Q: What is the target, and what kind of site does it offer?

A: It is an EthD family reductase from Sphingomonas. The site is mostly helical, with a neighboring loop and strand.

Q: The binder is a nanobody, and both chains are numbered sequentially, without an antibody numbering scheme.

Target: MAILSLHYRMPEDGTFDFDYYTSEHLRLVQRIWGPLLTQVQVLKGVAAPGSQANPDFALITLLHFASDADLTSALAHPEAGSLQQDIANFSPVLPAMQFNSELAG

Starting nanobody: QVQLVQSGGGLVQAGGSLRLSCAASVRTFSDYYFGWYRQAPGKQRELVADISSDGSTDYADSGKGRFTISRDNAKNTVYLQMNRLKPEDTAVYYCHAWAPYRTSDQAWGQGTQVTVSS

A model of the two together, with the target as the first chain:
């Protein structure tokens, strides 16, 4: 099981477009990577209890693949560049991307 | 969990038509986006068409103008109408469902063979 995580910081300038992400970006993700994905989890940042401060991250997305080979295939997909290009439509800040494995099942 | 059962498909002559159906077993059908994909032997599974929860459609170039995706929320069913079929449309067709606001809910149909003879 391989997990690709994307961490979008809450922008200081500009806004994160949650509706575009949900309705358009995820649609593009499913179009291109859907056959390779086993699960998609999307976490919307919220303020800590009792805090007025924005969360550090606007959004964290966890993309689950059955294997490292499937993740490699997703990153090598001819249309993967369009996913990166689409980021500008919803986030003024590029996400931090991390490769993960599940620590305990 | 969403389960998808496909029907339709089969053997048809070039120039003919088929309608594929995909019935979903869910209570919240209207929250789902659906896609039809196809996979020819030795090829990767590719998108044919998708439809959003509010009915917005997109089509891959290969079937644009010939294929129509639609949904019937009352019957919890998604359709792919395929007209003017060509031998290159021969593939196994799969429906796919996912909920953008409940992203862990997704499923694939079992697949149905479409064979277009010349």
């Amino acid at each position: 099981m391989a997990i690709l995580s994307l961490h979008y910081r809450m922008p200081e300038d500009g806004t994160f477009d949650f509706d575009y992400y949900t309705s358009e970006h995820l649609r593009l993700v499913q179009r291109i990577w859907g056959p390779l994905l086993t699960q998609v989890q999307v976490l919307k940042g919220v303020a800590a209890p009792g805090s007025q401060a924005n969360p550090d991250f606007a959004l964290i997305t966890l993309l689950h693949f059955a294997s490292d080979a499937d993740l490699t295939s997703a990153l090598a997909h001819p249309e993967a560049g369009s996913l990166q290009q689409d980021i500008a439509n919803f986030s003024p800040v590029l996400p931090a991307m991390q490769f993960n494995s599940e620590l305990a099942g | 969990q969403v389960q998808l059962v496909q029907s339709g498909g089969g053997l048809v002559q070039a120039g003919g038509s088929l309608r594929l159906s995909c019935a979903a077993s869910v209570r919240t059908f209207s929250d789902y986006y659906f896609g039809w994909y196809r996979q020819a032997p030795g090829k990767q599974r590719e998108l044919v068409a998708d439809i959003s929860s509010d009915g917005s459609t997109d089509y891959a170039d290969s079937g644009k103008g010939r294929f129509t995706i639609s949904r019937d929320n009352a019957k919890n069913t998604v359709y792919l109408q395929m007209n003017r079929l060509k031998p290159e449309d021969t593939a196994v067709y799969y429906c796919h469902a996912w909920a953008p606001y409940r992203t862990s809910d997704q499923a694939w149909g079992q697949g149905t063979q479409v064979t277009v003879s010349s």

How do they meet?

A: The structures and binding effects here are all computed estimates, untested by experiment. The nanobody's CDR2 residues D50 and D58 form salt bridges with target R27 and R31, and Y33 in CDR1 lies against that R27. In CDR3, W98 covers target L26, R27 and Q30, P100 and Y101 meet target T22, and T103 and S104 reach the target strand around V40. Framework residues Y37, R45 and W108 surround target P35.

Q: That design is the current lead, and each variant mutates whichever nanobody leads at the time. What does D50→E do?

A: It brings a large predicted loss. D50 bridges target R27 and R31, whereas the variant cannot be placed reliably on the target. Glutamate keeps the charge but is longer, suggesting that reach matters here.

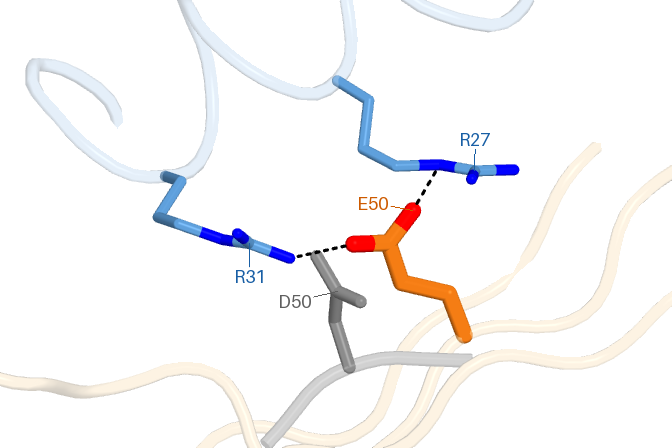
D50→E beside target R27 and R31, with the old side chain gray, the new one orange and target residues blue. Each close-up shows one of several predicted models, with close polar atoms joined by dashes; a bond that most other predictions lack is treated as absent in the text.

Q: What about H96→D with P100→L, both in CDR3?

A: The pair is expected to hurt badly. H96 only grazes target Q30, P100 rests against target T22, and no dependable pose emerges after the change. The added charge or a looser loop could be responsible.

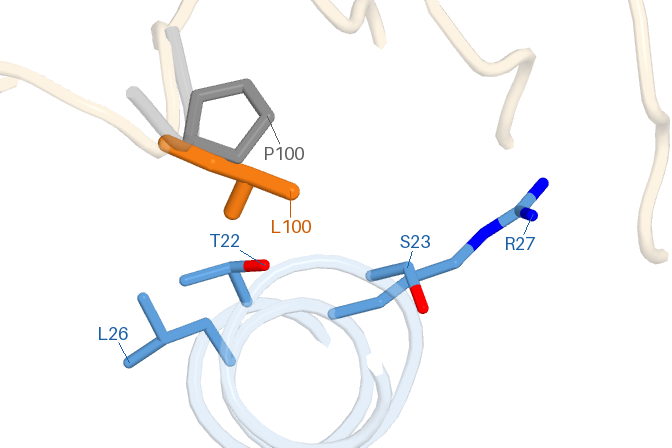
P100→L with target T22, S23, L26 and R27.

Q: And D50→L with D58→W?

A: Predicted binding falls sharply. Both carboxylates that pair with target R27 and R31 give way to hydrophobic groups, and the binding pose becomes uncertain. The arginines plausibly need an acidic partner.

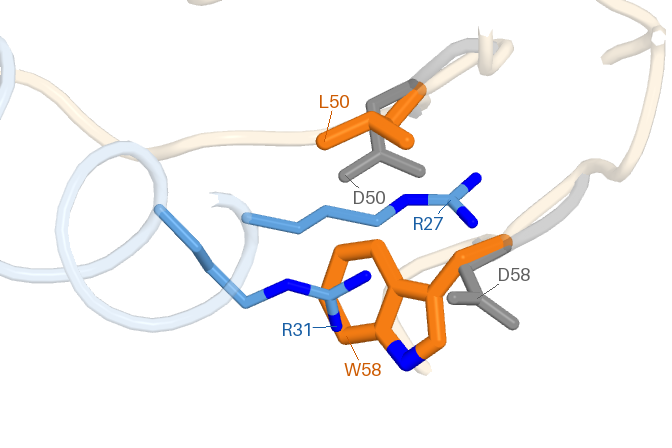
D50→L and D58→W, overlaid on the earlier design's pose, near target R27 and R31.

Q: How does D58→Y fare alone?

A: It is predicted to boost binding and becomes the current lead. Position 58 gives up its salt bridges but still lies against target R31, while binder S104 gains contact with target Q39. An aromatic face can pair well with arginine, which may explain the gain while D50 still supplies the charge.

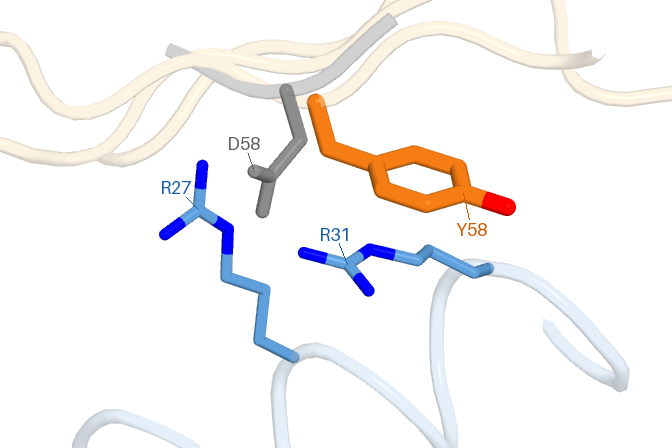
D58→Y next to target R27 and R31.

Q: What comes of Y33→W with P100→L?

A: A predicted loss. Tryptophan retains contact with target S23 and R27 but lacks the hydrogen bond that Y33 makes to the S23 backbone in the current lead. L100 touches target L26 as well as T22, and binder Y58 gains a hydrogen bond to target R31, yet D50 loses its bridge to that arginine. The lost polar contacts may outweigh the additions.

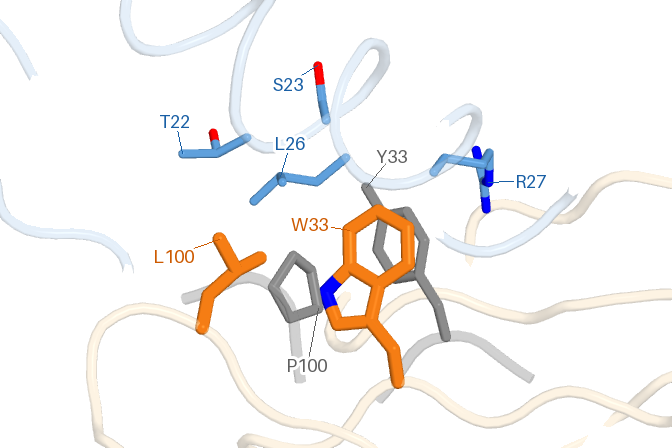
Y33→W and P100→L among target T22, S23, L26 and R27.

Q: Suppose CDR2 takes I51→Q and S56→Q?

A: That is expected to hurt. Position 51 stays marginal to target R27. Q56 keeps a backbone hydrogen bond to that arginine but loses the one from serine's side chain, so the short hydroxyl may fit better. Binder S104 also lets go of target Q39 and V40.

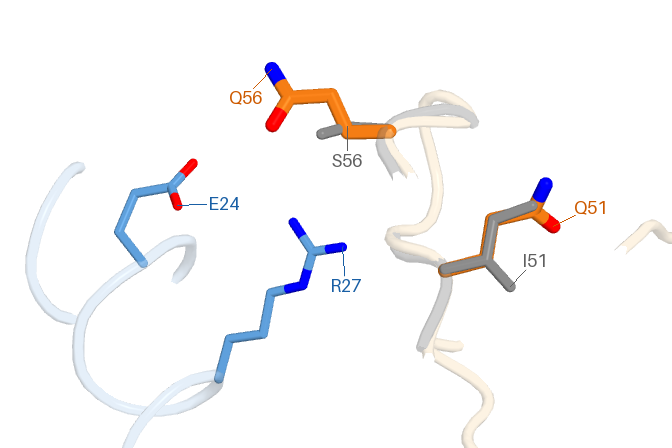
S56→Q and I51→Q near target E24 and R27.

Q: And Y58→Q together with S104→L?

A: They are predicted to diminish binding. Q58 lies against target R27 instead of R31, and binder D50 loses its R31 bridge. L104 contacts target V40 and V42 but forfeits serine's backbone hydrogen bond to V40. New bonds from binder Q106 to the target backbone apparently do not compensate.

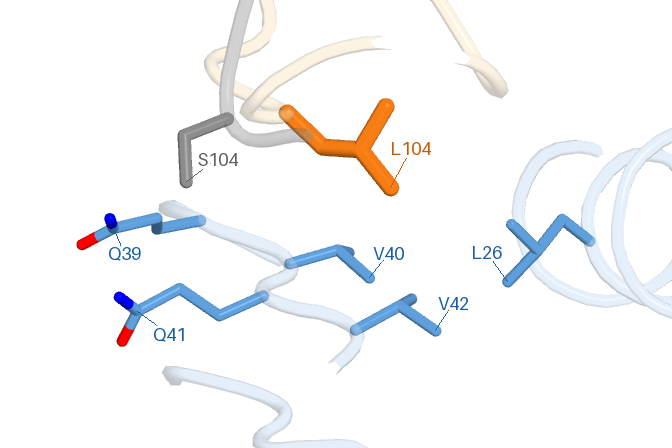
S104→L beside target L26, Q39, V40, Q41 and V42.

Q: What happens with S52→L in CDR2 and Q106→E in CDR3?

A: The predicted loss is large, with no trustworthy pose. In the current lead, S52 merely brushes target R27, and Q106 skims target Q30 and T38 through V40. Such light contacts do not explain the result, though added bulk or a charge near backbone carbonyls might.

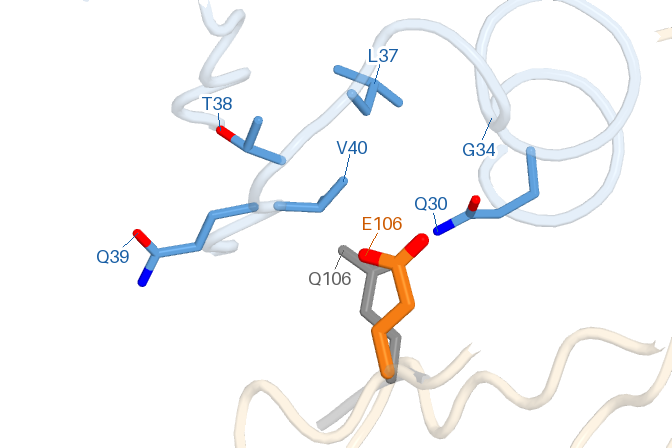
Q106→E, overlaid on the earlier design's pose, with target Q30, G34, L37, T38, Q39 and V40.

Q: What does Y58→V do?

A: It is expected to hurt. Valine still touches target R31, while binder S104 loses contact with target Q39. Since this mutation stands alone, it suggests that a small hydrophobic group cannot replace tyrosine's broad ring.

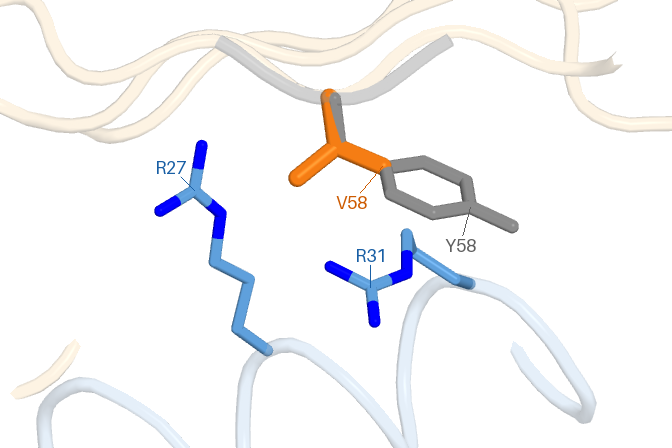
Y58→V facing target R27 and R31.

Q: How about I51→V with Y58→T?

A: Binding is predicted to diminish. Position 51 remains peripheral, T58 hardly reaches target R27 or R31, and binder D50 loses its R31 bridge, although Q106 gains a bond to the backbone of target L37. Poorer coverage of the arginine is a plausible cause.

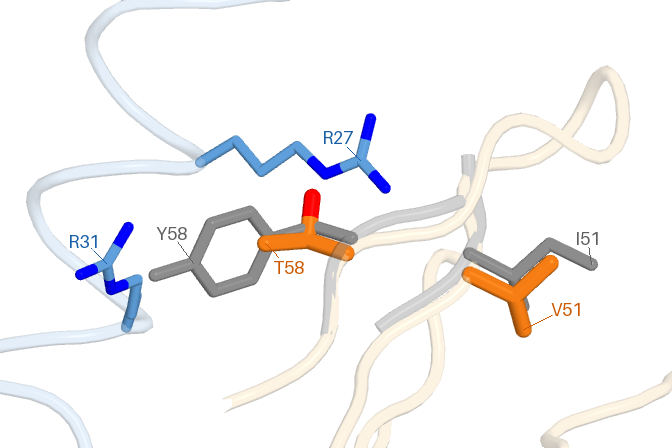
Y58→T and I51→V near target R27 and R31.

Q: And Y58→D paired with Y101→R in CDR3?

A: This gives a predicted loss. D58 forms a salt bridge with target R31, but binder D50 loses its own. R101 abandons tyrosine's contact with target T22 and only grazes target D19. Aspartate at 58 already trails tyrosine without a second mutation, so the share due to R101 is unclear.

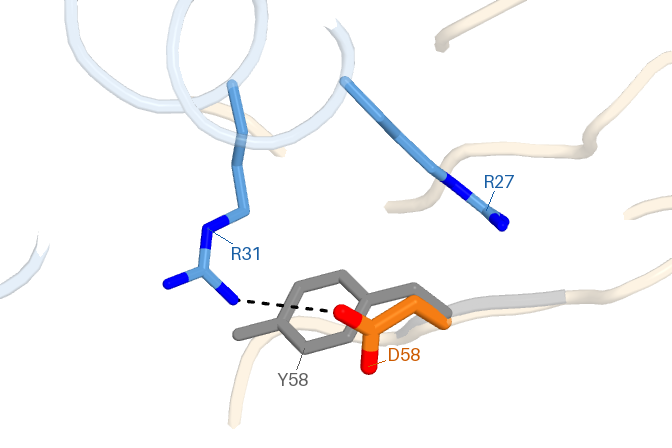
Y58→D with target R27 and R31.

Q: What about H96→N and W98→F in CDR3?

A: Together they give a predicted gain, making this the current lead. N96 hydrogen-bonds to target Q30, which histidine scarcely reaches. F98 keeps tryptophan's contacts with target R27 and Q30 and adds L26, which the previous lead's ring misses. A smaller ring and an amide may fit this helix better, even though binder S104 loses target Q39 and V40. Neither mutation can be credited alone.

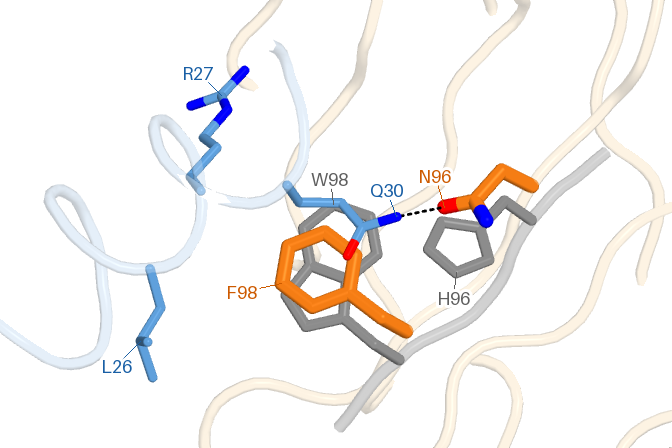
W98→F and H96→N against target L26, R27 and Q30.

Q: How do D50→S and S52→I fare?

A: They are expected to hurt severely, and the modeled complex becomes unreliable. Serine cannot supply D50's salt bridges to target R27 and R31, which seems the likelier cause, although isoleucine also adds bulk where S52 sits at the edge of that R27.

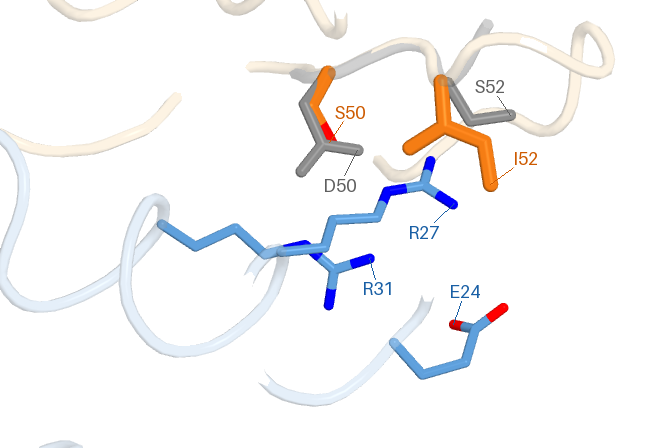
D50→S and S52→I, overlaid on the earlier design's pose, near target E24, R27 and R31.

Q: And Y33→S with S52→A?

A: A large loss is predicted. Y33 hydrogen-bonds to the backbone of target S23 and lies against R27, whereas S33 makes no lasting contact. Position 52 stays marginal. Binder F98, P100 and P103's precursor T103 also lose contacts, so the tyrosine may help seat CDR3.

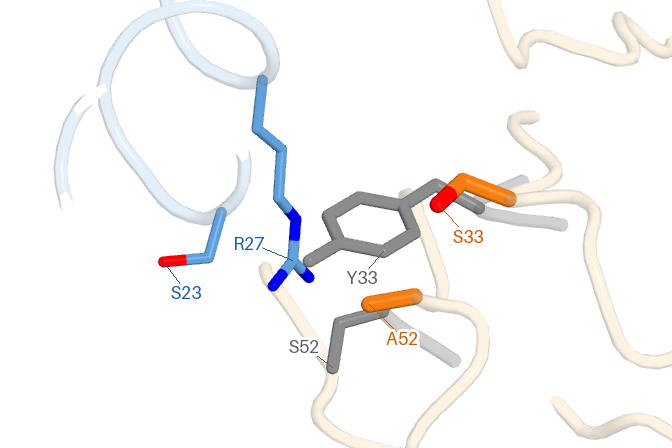
Y33→S and S52→A beside target S23 and R27.

Q: What follows from T103→P with Q106→M?

A: The pair is expected to help and becomes the current lead. T103 contacts target V42, while proline meets the hydrophobic patch of L26, V40 and V42, and binder S104 regains its backbone bond to V40. M106 has only glancing contacts, surrendering glutamine's hydrogen bonds to target Q30, G34 and L37. Proline's fit and rigidity may outweigh that cost, but the mutations are not separated.

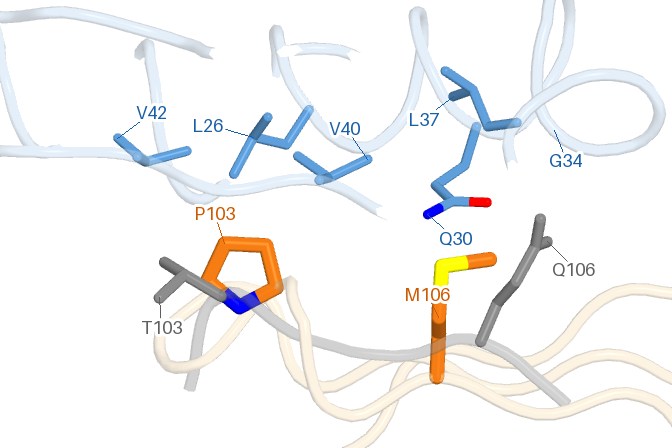
T103→P and Q106→M with target L26, Q30, G34, L37, V40 and V42.

Q: What about F98→N and Y101→F?

A: Binding is predicted to diminish greatly, leaving no credible pose. F98 spans target L26, R27 and Q30, a surface that small, polar asparagine would probably cover poorly. Y101, beside target T22, loses only its hydroxyl, but that could contribute too.

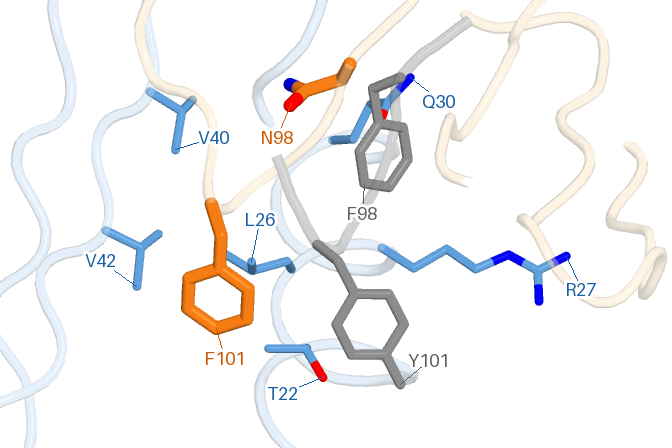
F98→N and Y101→F among target T22, L26, R27, Q30, V40 and V42.

Q: And T57→W in CDR2 with Y101→L?

A: They bring a large predicted loss. Position 57 remains on the fringe of target R27, and L101 preserves contact with target T22. Binder P100 loses T22, while D50 gains contact with target R31. These modest shifts do not explain so large a drop.

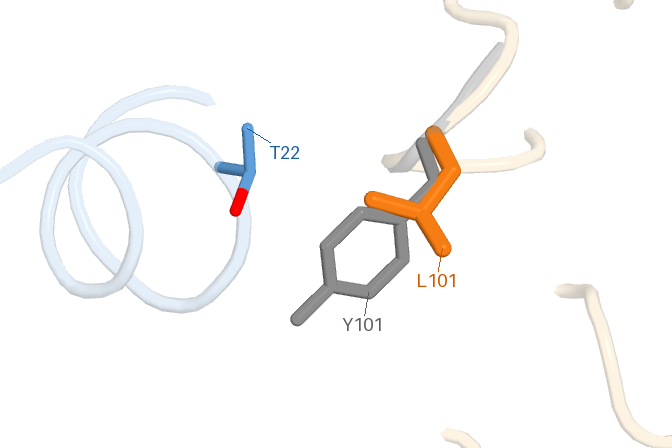
Y101→L next to target T22.

Q: How does F98→M with P100→S turn out?

A: It is expected to hurt substantially, and the nanobody has no well-defined placement. The ring covering target L26, R27 and Q30 and the proline against target T22 both give way to more flexible residues, which may unsettle CDR3.

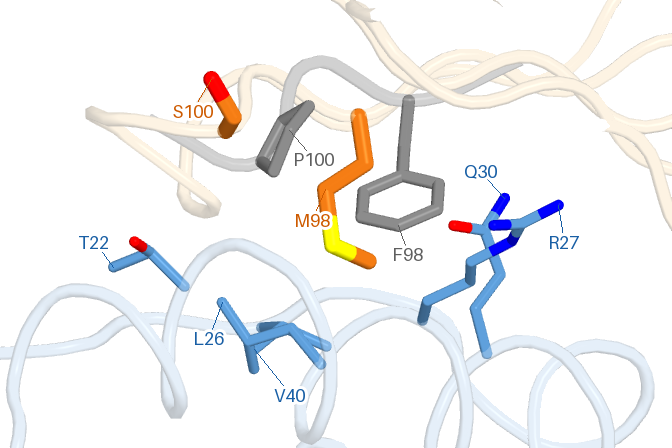
F98→M and P100→S with target T22, L26, R27, Q30 and V40.

Q: What does S104→T do?

A: The result is a predicted loss. S104 makes a backbone-to-backbone hydrogen bond with target V40, which T104 only brushes. Leucine also loses this bond, so larger side chains may disturb the alignment it needs.

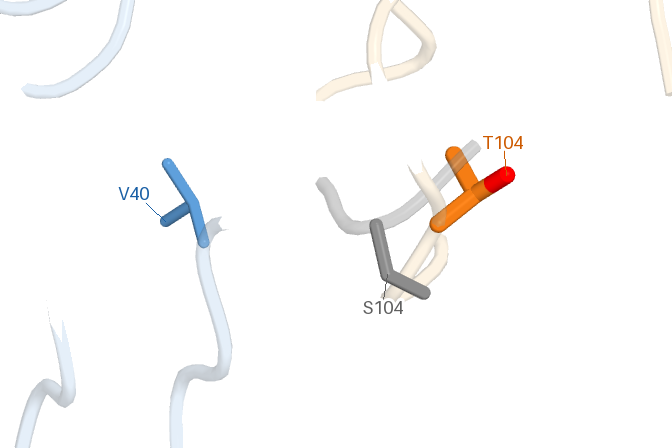
S104→T beside target V40.

Q: Which design is best overall?

A: The one carrying D58→Y, H96→N, W98→F, T103→P and Q106→M. It shows a large predicted gain over the start, with a confidently modeled interface.

Final nanobody: QVQLVQSGGGLVQAGGSLRLSCAASVRTFSDYYFGWYRQAPGKQRELVADISSDGSTYYADSGKGRFTISRDNAKNTVYLQMNRLKPEDTAVYYCNAFAPYRPSDMAWGQGTQVTVSS

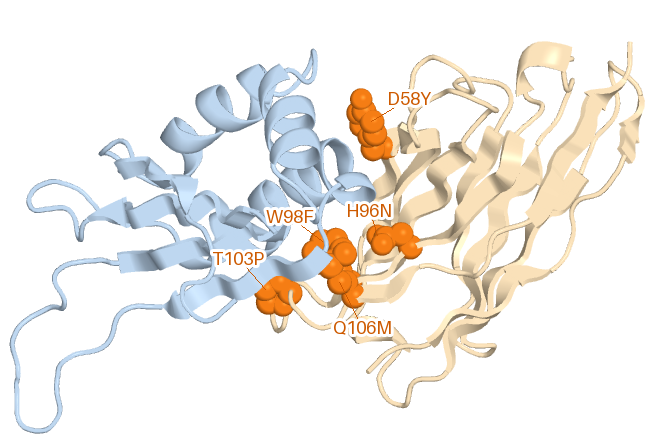
The final complex, with the target pale blue, the binder pale orange and side chains that differ from the start as orange spheres.

Q: What does this target want from a binder?

A: Around target R27 and R31, the predictions favor a short acid at binder position 50 and tyrosine at 58. Y33 and S56 add hydrogen bonds to the same helix, while framework L47 meets target R31, and Y37, R45 and W108 surround target P35.

In CDR3, they favor F98 across target L26, R27 and Q30, P100 and Y101 against target T22, P103 on the hydrophobic patch, and a small S104 bonding to the target V40 backbone. N96 and M106 belong to favorable pairs, but their individual value is unknown.

Single mutations argue against lengthening D50, putting valine or aspartate at 58, or branching S104. Paired mutations suggest, less directly, avoiding the loss of the charge at 50, the rings at 33, 98 and 101, or the proline at 100, and avoiding extra bulk at 52, 56 and 57.